Q: The target is a DUF3168 domain-containing protein from Parabacteroides.

Target sequence: MSLLIGNHIFSVLTSDEDVKRIVEERIFPIVVPEQTKKSFVLYDEINVSGEYTKDGLIGDVTCVSVKCASERFETVSILADNVRMVLESSSKQYEGYSIEGSCLKNSTVGYDSGLYVFVLNFEFQTTY

Starting nanobody: EVQLVESGGGLVQAGGSLRLSCVASGITISDYIMAWYRQPPGNERDWVATIFEENANYADSVKGRFTVSRDNAKNTLYLQMNSLEPEDTATYYCWDYGSRIWGQGTLVTVSS

Structure prediction before any mutation:
């Protein structure tokens, strides 16, 4: 169920020209290759929680960590902005699953092993 | 139970070709992101290719030489490897995003 959000994220990011201009084809769900120094996007830490009202369950909030990496701070900053823009503007009806919207909840940036990494924590509003 | 079984590996001379297969059971591959990874002897696992729907992505080192595809009727993922180089020597693994399951791997050895 929560795993279908990864299909959506992959489809949206691999279709966006501004993202592709920076990372080309380096968009990874869950598993990142060793030793890459080129810019990439990784997403993981997918969590789902139910959203309830007094009338019962109305949908799920799906939280996803999207990590943007690059050797240059200015490049990773642009990449993170592009990823935020495209994911927050995405919505789509899938078979048995709908994404109603998303928002960035928080972000951090760090530097490790020659790469700047933005961690973007998104919440996706999902319905069944 | 989800199961991925790779086959088609073997010994091949540089410049040669091989096609790897990954037969899936317990999932429908058209519903999930599928990928190929490889582990060279004594080294860490490297990404090779990812496929979802009509979108396929490749590592720089294999782009133009390798092609990932699938046959939904046979529930099988393929990796066509052309212009093989000694650096392509590795155990090749099929990976499924949905189940996070790896196959057992199939060994490809490219001799010079």
């Amino acid at each position: 169920m929560s795993l279908l959000i990864g299909n959506h994220i992959f489809s949206v990011l691999t279709s966006d020209e501004d993202v592709k201009r920076i990372v080309e084809e380096r968009i990874f769900p869950i598993v990142v290759p060793e030793q890459t120094k080129k810019s990439f996007v990784l997403y993981d830490e997918i969590n789902v929680s139910g959203e309830y009202t007094k009338d019962g369950l109305i949908g799920d909030v799906t939280c996803v960590s999207v990590k943007c990496a690059s050797e240059r701070f200015e490049t990773v900053s642009i990449l993170a902005d592009n990823v935020r823009m495209v994911l927050e503007s995405s919505s789509k009806q899938y078979e048995g699953y709908s994404i109603e919207g998303s928002c960035l909840k928080n972000s951090t940036v760090g530097y490790d092993s020659g790469l700047y990494v933005f961690v973007l924590n998104f919440e996706f509003q999902t319905t069944y | 139970e989800v199961q991925l079984v790779e086959s088609g590996g073997g010994l091949v001379q540089a410049g040669g070709s091989l096609r790897l297969s990954c037969v899936a059971s317990g999932i429908t591959i058209s519903d999930y992101i599928m990928a190929w990874y490889r582990q060279p002897p004594g080294n860490e696992r490297d990404w090779v290719a990812t496929i979802f729907e009509e979108n396929a992505n490749y590592a720089d080192s294999v782009k133009g030489r390798f092609t990932v595809s699938r046959d939904n009727a046979k529930n099988t993922l393929y990796l066509q490897m052309n212009s093989l180089e000694p650096e392509d020597t590795a155990t090749y693994y099929c990976w499924d995003y949905g189940s996070r399951i790896w196959g057992q791997g199939t060994l490809v050895t490219v001799s010079s």

A: Every structure and outcome discussed here is a computed prediction, with no binding measurements behind it.

Q: Numbering sequentially along each chain, the first mutation is Tyr32Asn in the binder's CDR1. The tyrosine only grazes target Asn7. What happens?

A: The mutant ranks higher and becomes the incumbent. Asn32 just brushes target Leu3 and Asn7, but binder Ile33 now rests against Asn7, and binder Arg100 gains a salt bridge to target Glu45. The benefit may be indirect, with a smaller side chain letting nearby loops settle.

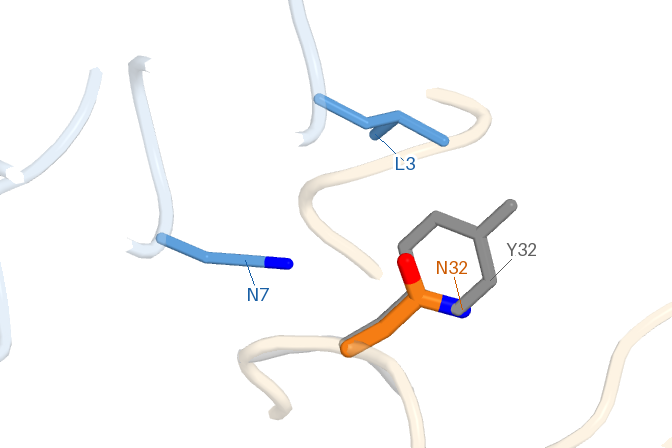
Tyr32Asn beside target Leu3 and Asn7, with the old side chain gray, the new one orange and target residues blue. These views use one predicted model apiece and draw its polar contacts as dashes; only those that persist from model to model count as bonds in the text.

Q: Ser30, also in CDR1, has no stable contact with the target. What about Ser30Lys?

A: It is predicted to be harmless but brings no gain, so serine stays. The lysine finds no lasting partner either, which probably explains the indifference.

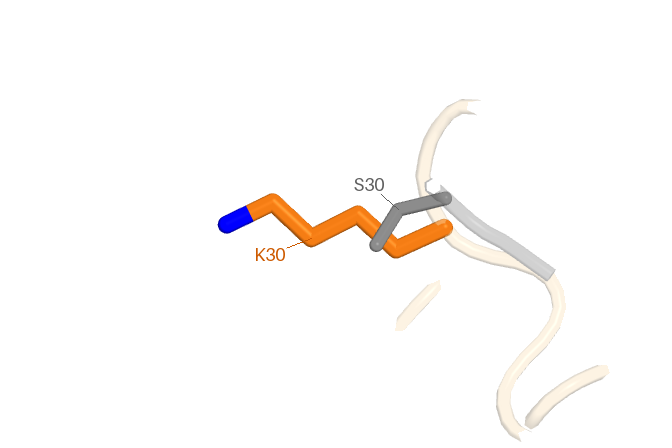
Ser30Lys, with no target residue close enough to draw.

Q: In CDR2, the backbone of Tyr58 hydrogen-bonds to target Glu25. How does Tyr58Pro fare?

A: It ranks far lower and is dropped. The mutant cannot be placed reliably on the target. Proline lacks an amide hydrogen and restricts the backbone, so it may disrupt that bond or the local shape.

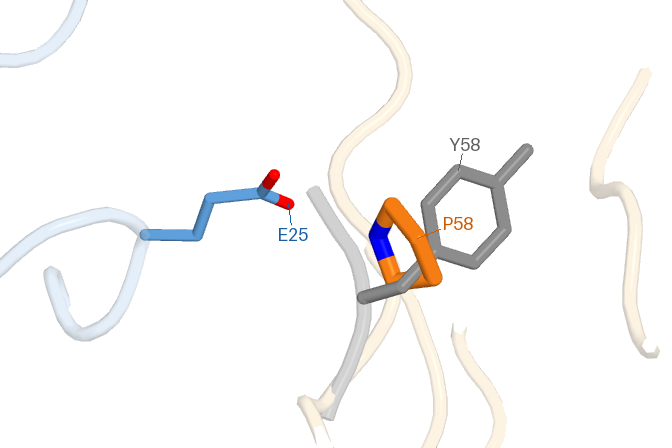
Tyr58Pro laid onto the earlier design's pose, beside target Glu25.

Q: Tyr97 in CDR3 lies against target Leu3, Gly6, Pro29 and Ile30. What does Tyr97Glu do?

A: It is predicted to be very harmful and is discarded. No trustworthy binding arrangement emerges. A likely cause is the cost of burying a charge against a largely nonpolar patch.

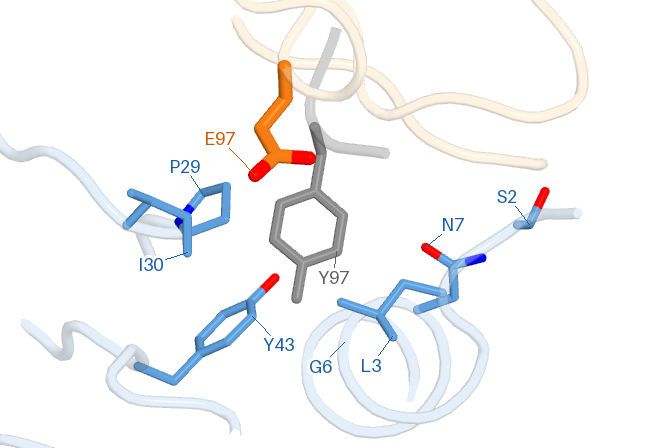
Tyr97Glu among target residues including Leu3, Gly6, Pro29 and Ile30.

Q: And Tyr97Leu, against that same patch?

A: It too underperforms badly in silico, so tyrosine remains. Its placement is uncertain, but the result suggests that hydrophobicity alone cannot replace the ring's reach and flat surface.

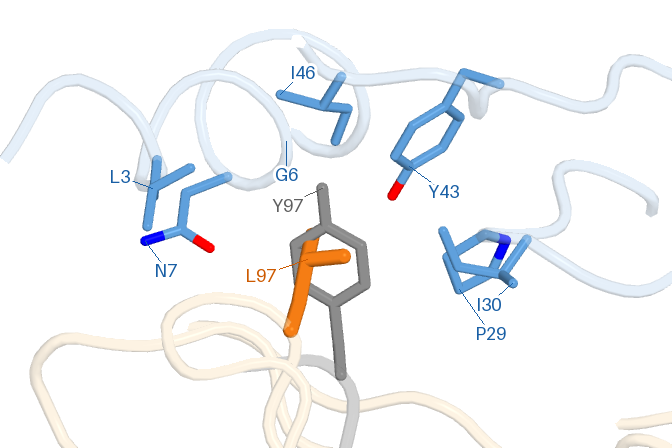
Tyr97Leu with target residues including Leu3, Pro29, Ile30 and Tyr43.

Q: Asn57 in CDR2 touches target Glu25 and hydrogen-bonds to its backbone. What comes of Asn57Leu?

A: This mutant is expected to be a stronger binder and is the new incumbent. Leucine gives up the hydrogen bond, still touches Glu25 and reaches target Phe10, while binder Tyr97 loses contact with target Leu3. Covering the aromatic ring plausibly outweighs those losses.

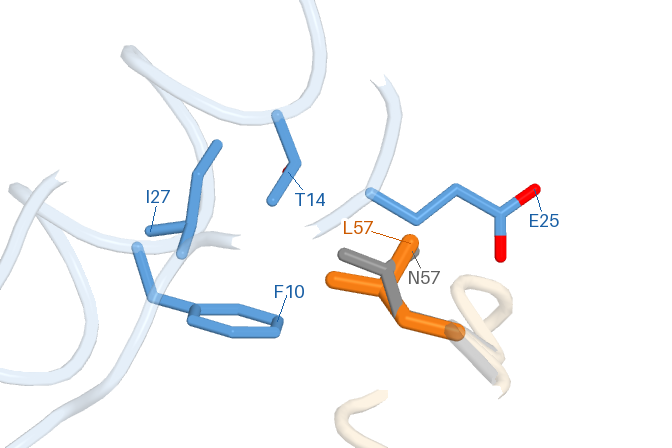
Asn57Leu near target Phe10, Thr14, Glu25 and Ile27.

Q: In this incumbent, CDR3's Arg100 leans on target Ile30 and forms a salt bridge with target Asp44. How does Arg100Phe compare?

A: It ranks far lower, and arginine is kept. No dependable model of the complex results. Phenylalanine is nonpolar and cannot pair with the nearby acidic residues, which may be the problem.

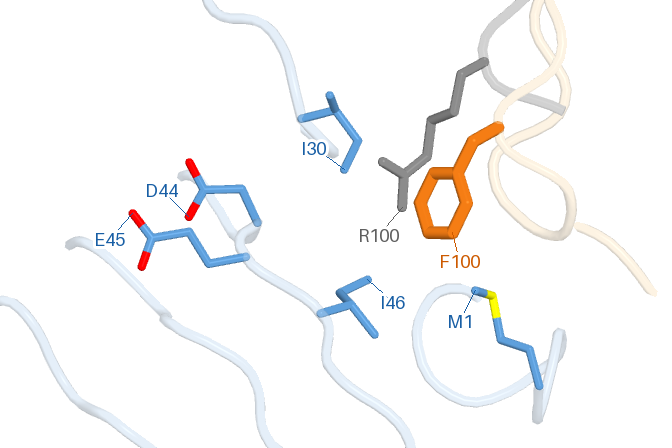
Arg100Phe with target residues including Ile30, Asp44 and Glu45.

Q: Asn55 in CDR2 hydrogen-bonds to target Thr14. What is the effect of Asn55Met?

A: The mutant is expected to be a much weaker binder and is set aside. Its contacts cannot be read with confidence, though methionine is presumably a poor partner for the threonine hydroxyl.

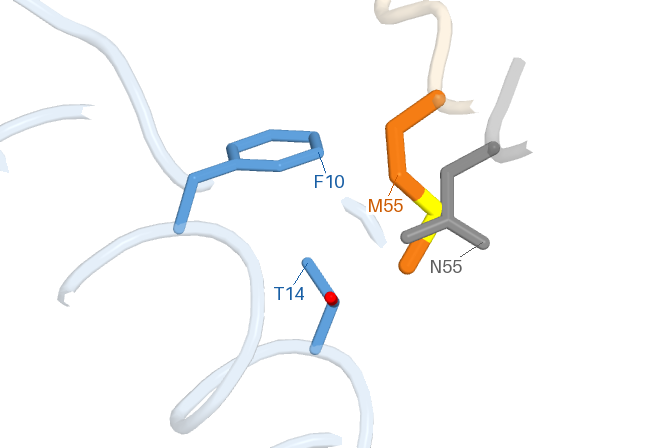
Asn55Met beside target Phe10 and Thr14.

Q: Phe52 in CDR2 sits against target Asn7 and Phe10. What about Phe52Leu?

A: It ranks about level, leaving the incumbent unchanged. Leucine touches both residues too, so an aromatic ring seems dispensable here.

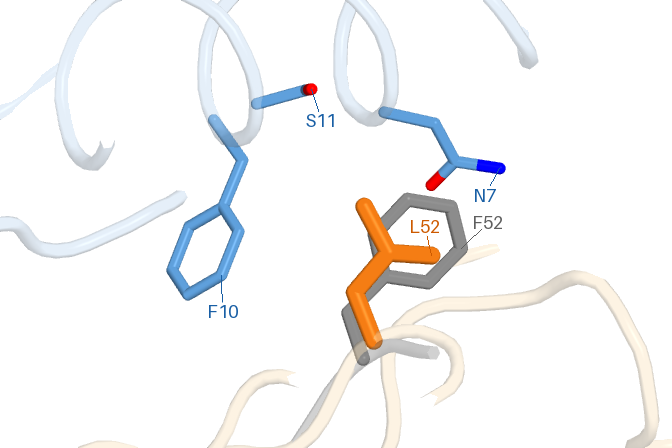
Phe52Leu next to target Asn7, Phe10 and Ser11.

Q: Returning to binder Asn55 and its bond to target Thr14, how does Asn55Leu do?

A: It underperforms severely in silico and is not adopted. As with methionine, no convincing bound position appears, consistent with this site needing a polar group.

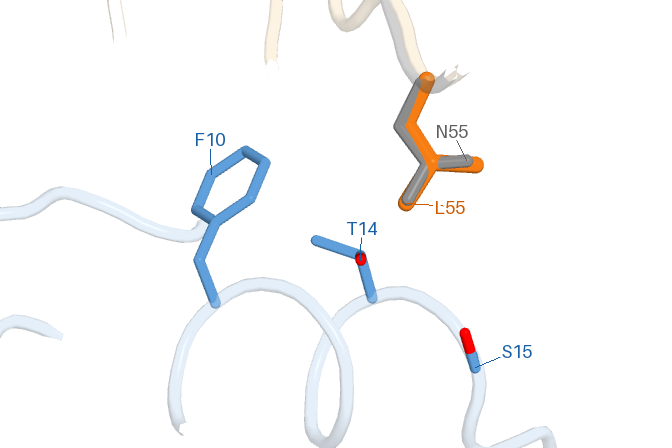
Asn55Leu laid onto the earlier design's pose, near target Phe10, Thr14 and Ser15.

Q: Thr50 in CDR2 also contacts target Phe10. What does Thr50Asn bring?

A: It is predicted to be harmful, so threonine stays. Asparagine still touches Phe10, and binder Ile33 even gains a backbone hydrogen bond to target Asn7. The contacts do not explain the decline.

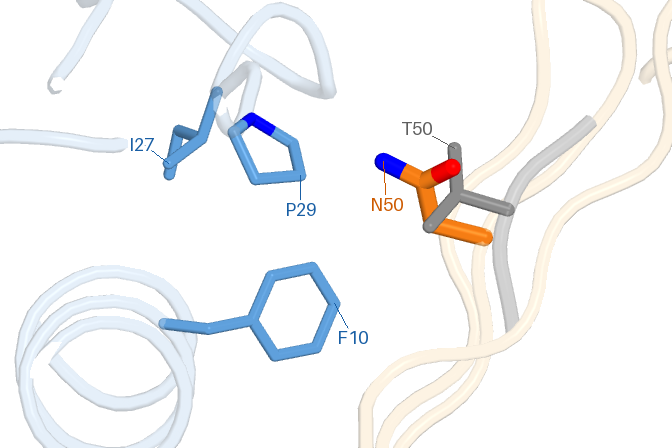
Thr50Asn with target Phe10, Ile27 and Pro29.

Q: What happens with Asn55Lys, again replacing the binder's partner for target Thr14?

A: It outperforms the incumbent in silico and takes its place. Lysine hydrogen-bonds to target Thr14 and Ser15 and to the backbone of Ser11. Its long, flexible side chain probably delivers a donor to oxygens along this helix, something methionine and leucine cannot offer.

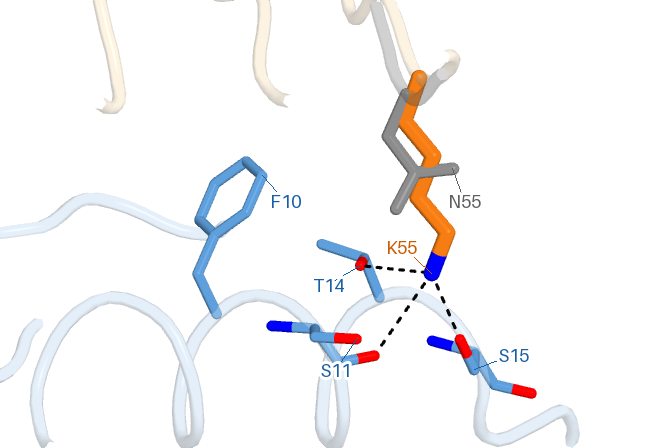
Asn55Lys alongside target Phe10, Ser11, Thr14 and Ser15.

Q: Binder Leu57 spans target Phe10 and Glu25. How does Leu57Thr fare?

A: It ranks lower, and leucine is retained. Threonine touches Glu25 but loses Phe10, while binder Lys55 shifts its bond with the target backbone from Ser11 to Thr14. This supports the idea that reaching Phe10 is leucine's advantage.

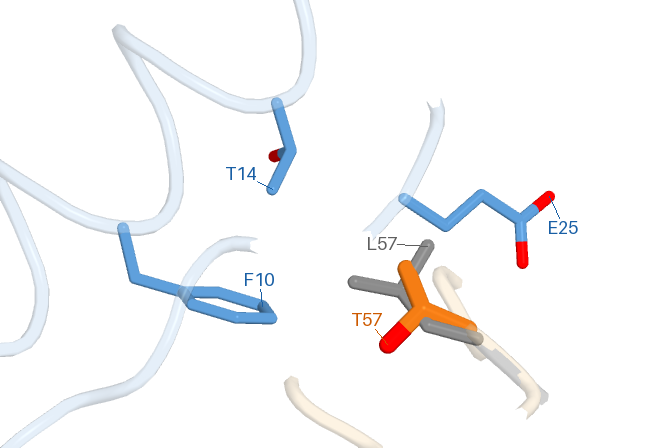
Leu57Thr near target Phe10, Thr14 and Glu25.

Q: Binder Tyr97 once more covers target Leu3, Gly6, Pro29 and Ile30. What about Tyr97Val?

A: The mutant is expected to be a far weaker binder and is rejected. Its position on the target is unresolved. Like glutamate and leucine, valine probably cannot cover the surface that tyrosine does.

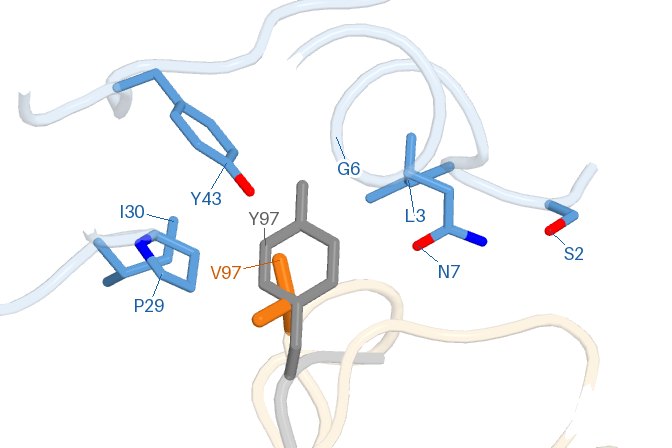
Tyr97Val amid target residues including Leu3, Gly6, Pro29 and Ile30.

Q: And Phe52Val, where the binder's ring meets target Asn7 and Phe10?

A: It is predicted to be very harmful, so phenylalanine remains. There is no reliable complex to inspect. Since leucine is tolerated, valine may be too short, or branch too close to the backbone.

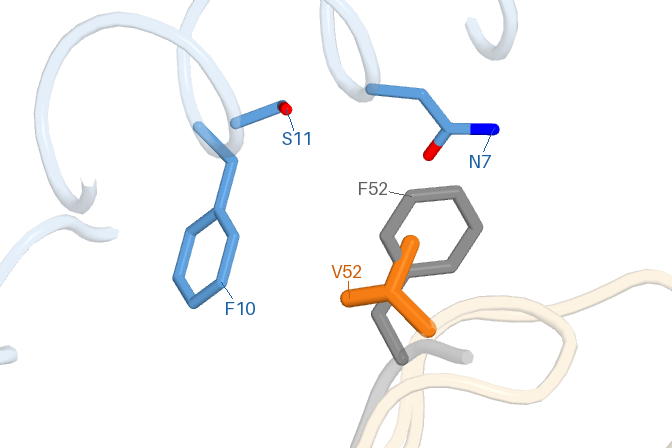
Phe52Val beside target Asn7, Phe10 and Ser11.

Q: What does Tyr58Glu do, given the binder's backbone bond there to target Glu25?

A: It ranks far lower, and the incumbent stands. The backbone bond survives, but the new carboxylate lies close to that of Glu25. Repulsion is a likely cause, and losing the tyrosine ring may also matter, both here and with proline.

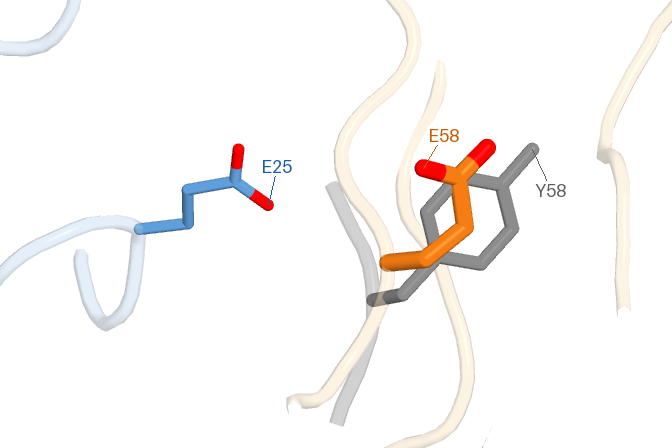
Tyr58Glu next to target Glu25.

Q: Which design is best overall?

A: The one carrying Tyr32Asn, Asn57Leu and Asn55Lys. It ranks far higher than the starting nanobody, and its interface is predicted with moderate confidence.

Its sequence: EVQLVESGGGLVQAGGSLRLSCVASGITISDNIMAWYRQPPGNERDWVATIFEEKALYADSVKGRFTVSRDNAKNTLYLQMNSLEPEDTATYYCWDYGSRIWGQGTLVTVSS

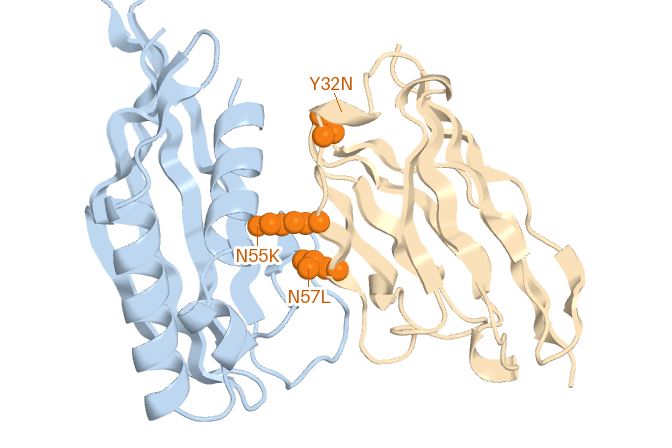
The whole final complex, with the target pale blue, the binder pale orange and side chains that differ from the start as orange spheres.

Q: What does this target want from a binder?

A: The predictions favor nonpolar cover for two target patches, with polar partners around them. At the patch formed by Leu3, Gly6, Pro29 and Ile30, they prefer tyrosine at binder position 97 to every replacement tried. Around target Phe10, they favor a binder with leucine at 57, phenylalanine or leucine at 52, and threonine over asparagine at 50.

For polar contacts, they favor binder Lys55 against target Ser11, Thr14 and Ser15, and binder Arg100 near target Asp44 and Glu45. Asparagine is preferred to tyrosine at binder position 32, perhaps indirectly. Binder Tyr37, Trp47, Trp95 and Trp102 also cover the target stretch from Phe28 to Pro33 in the model, though no mutant tests them.

The predictions argue against smaller side chains at binder position 97, valine at 52, threonine at 57, nonpolar replacements at 55 or 100, and proline or a negative charge at 58, beside target Glu25.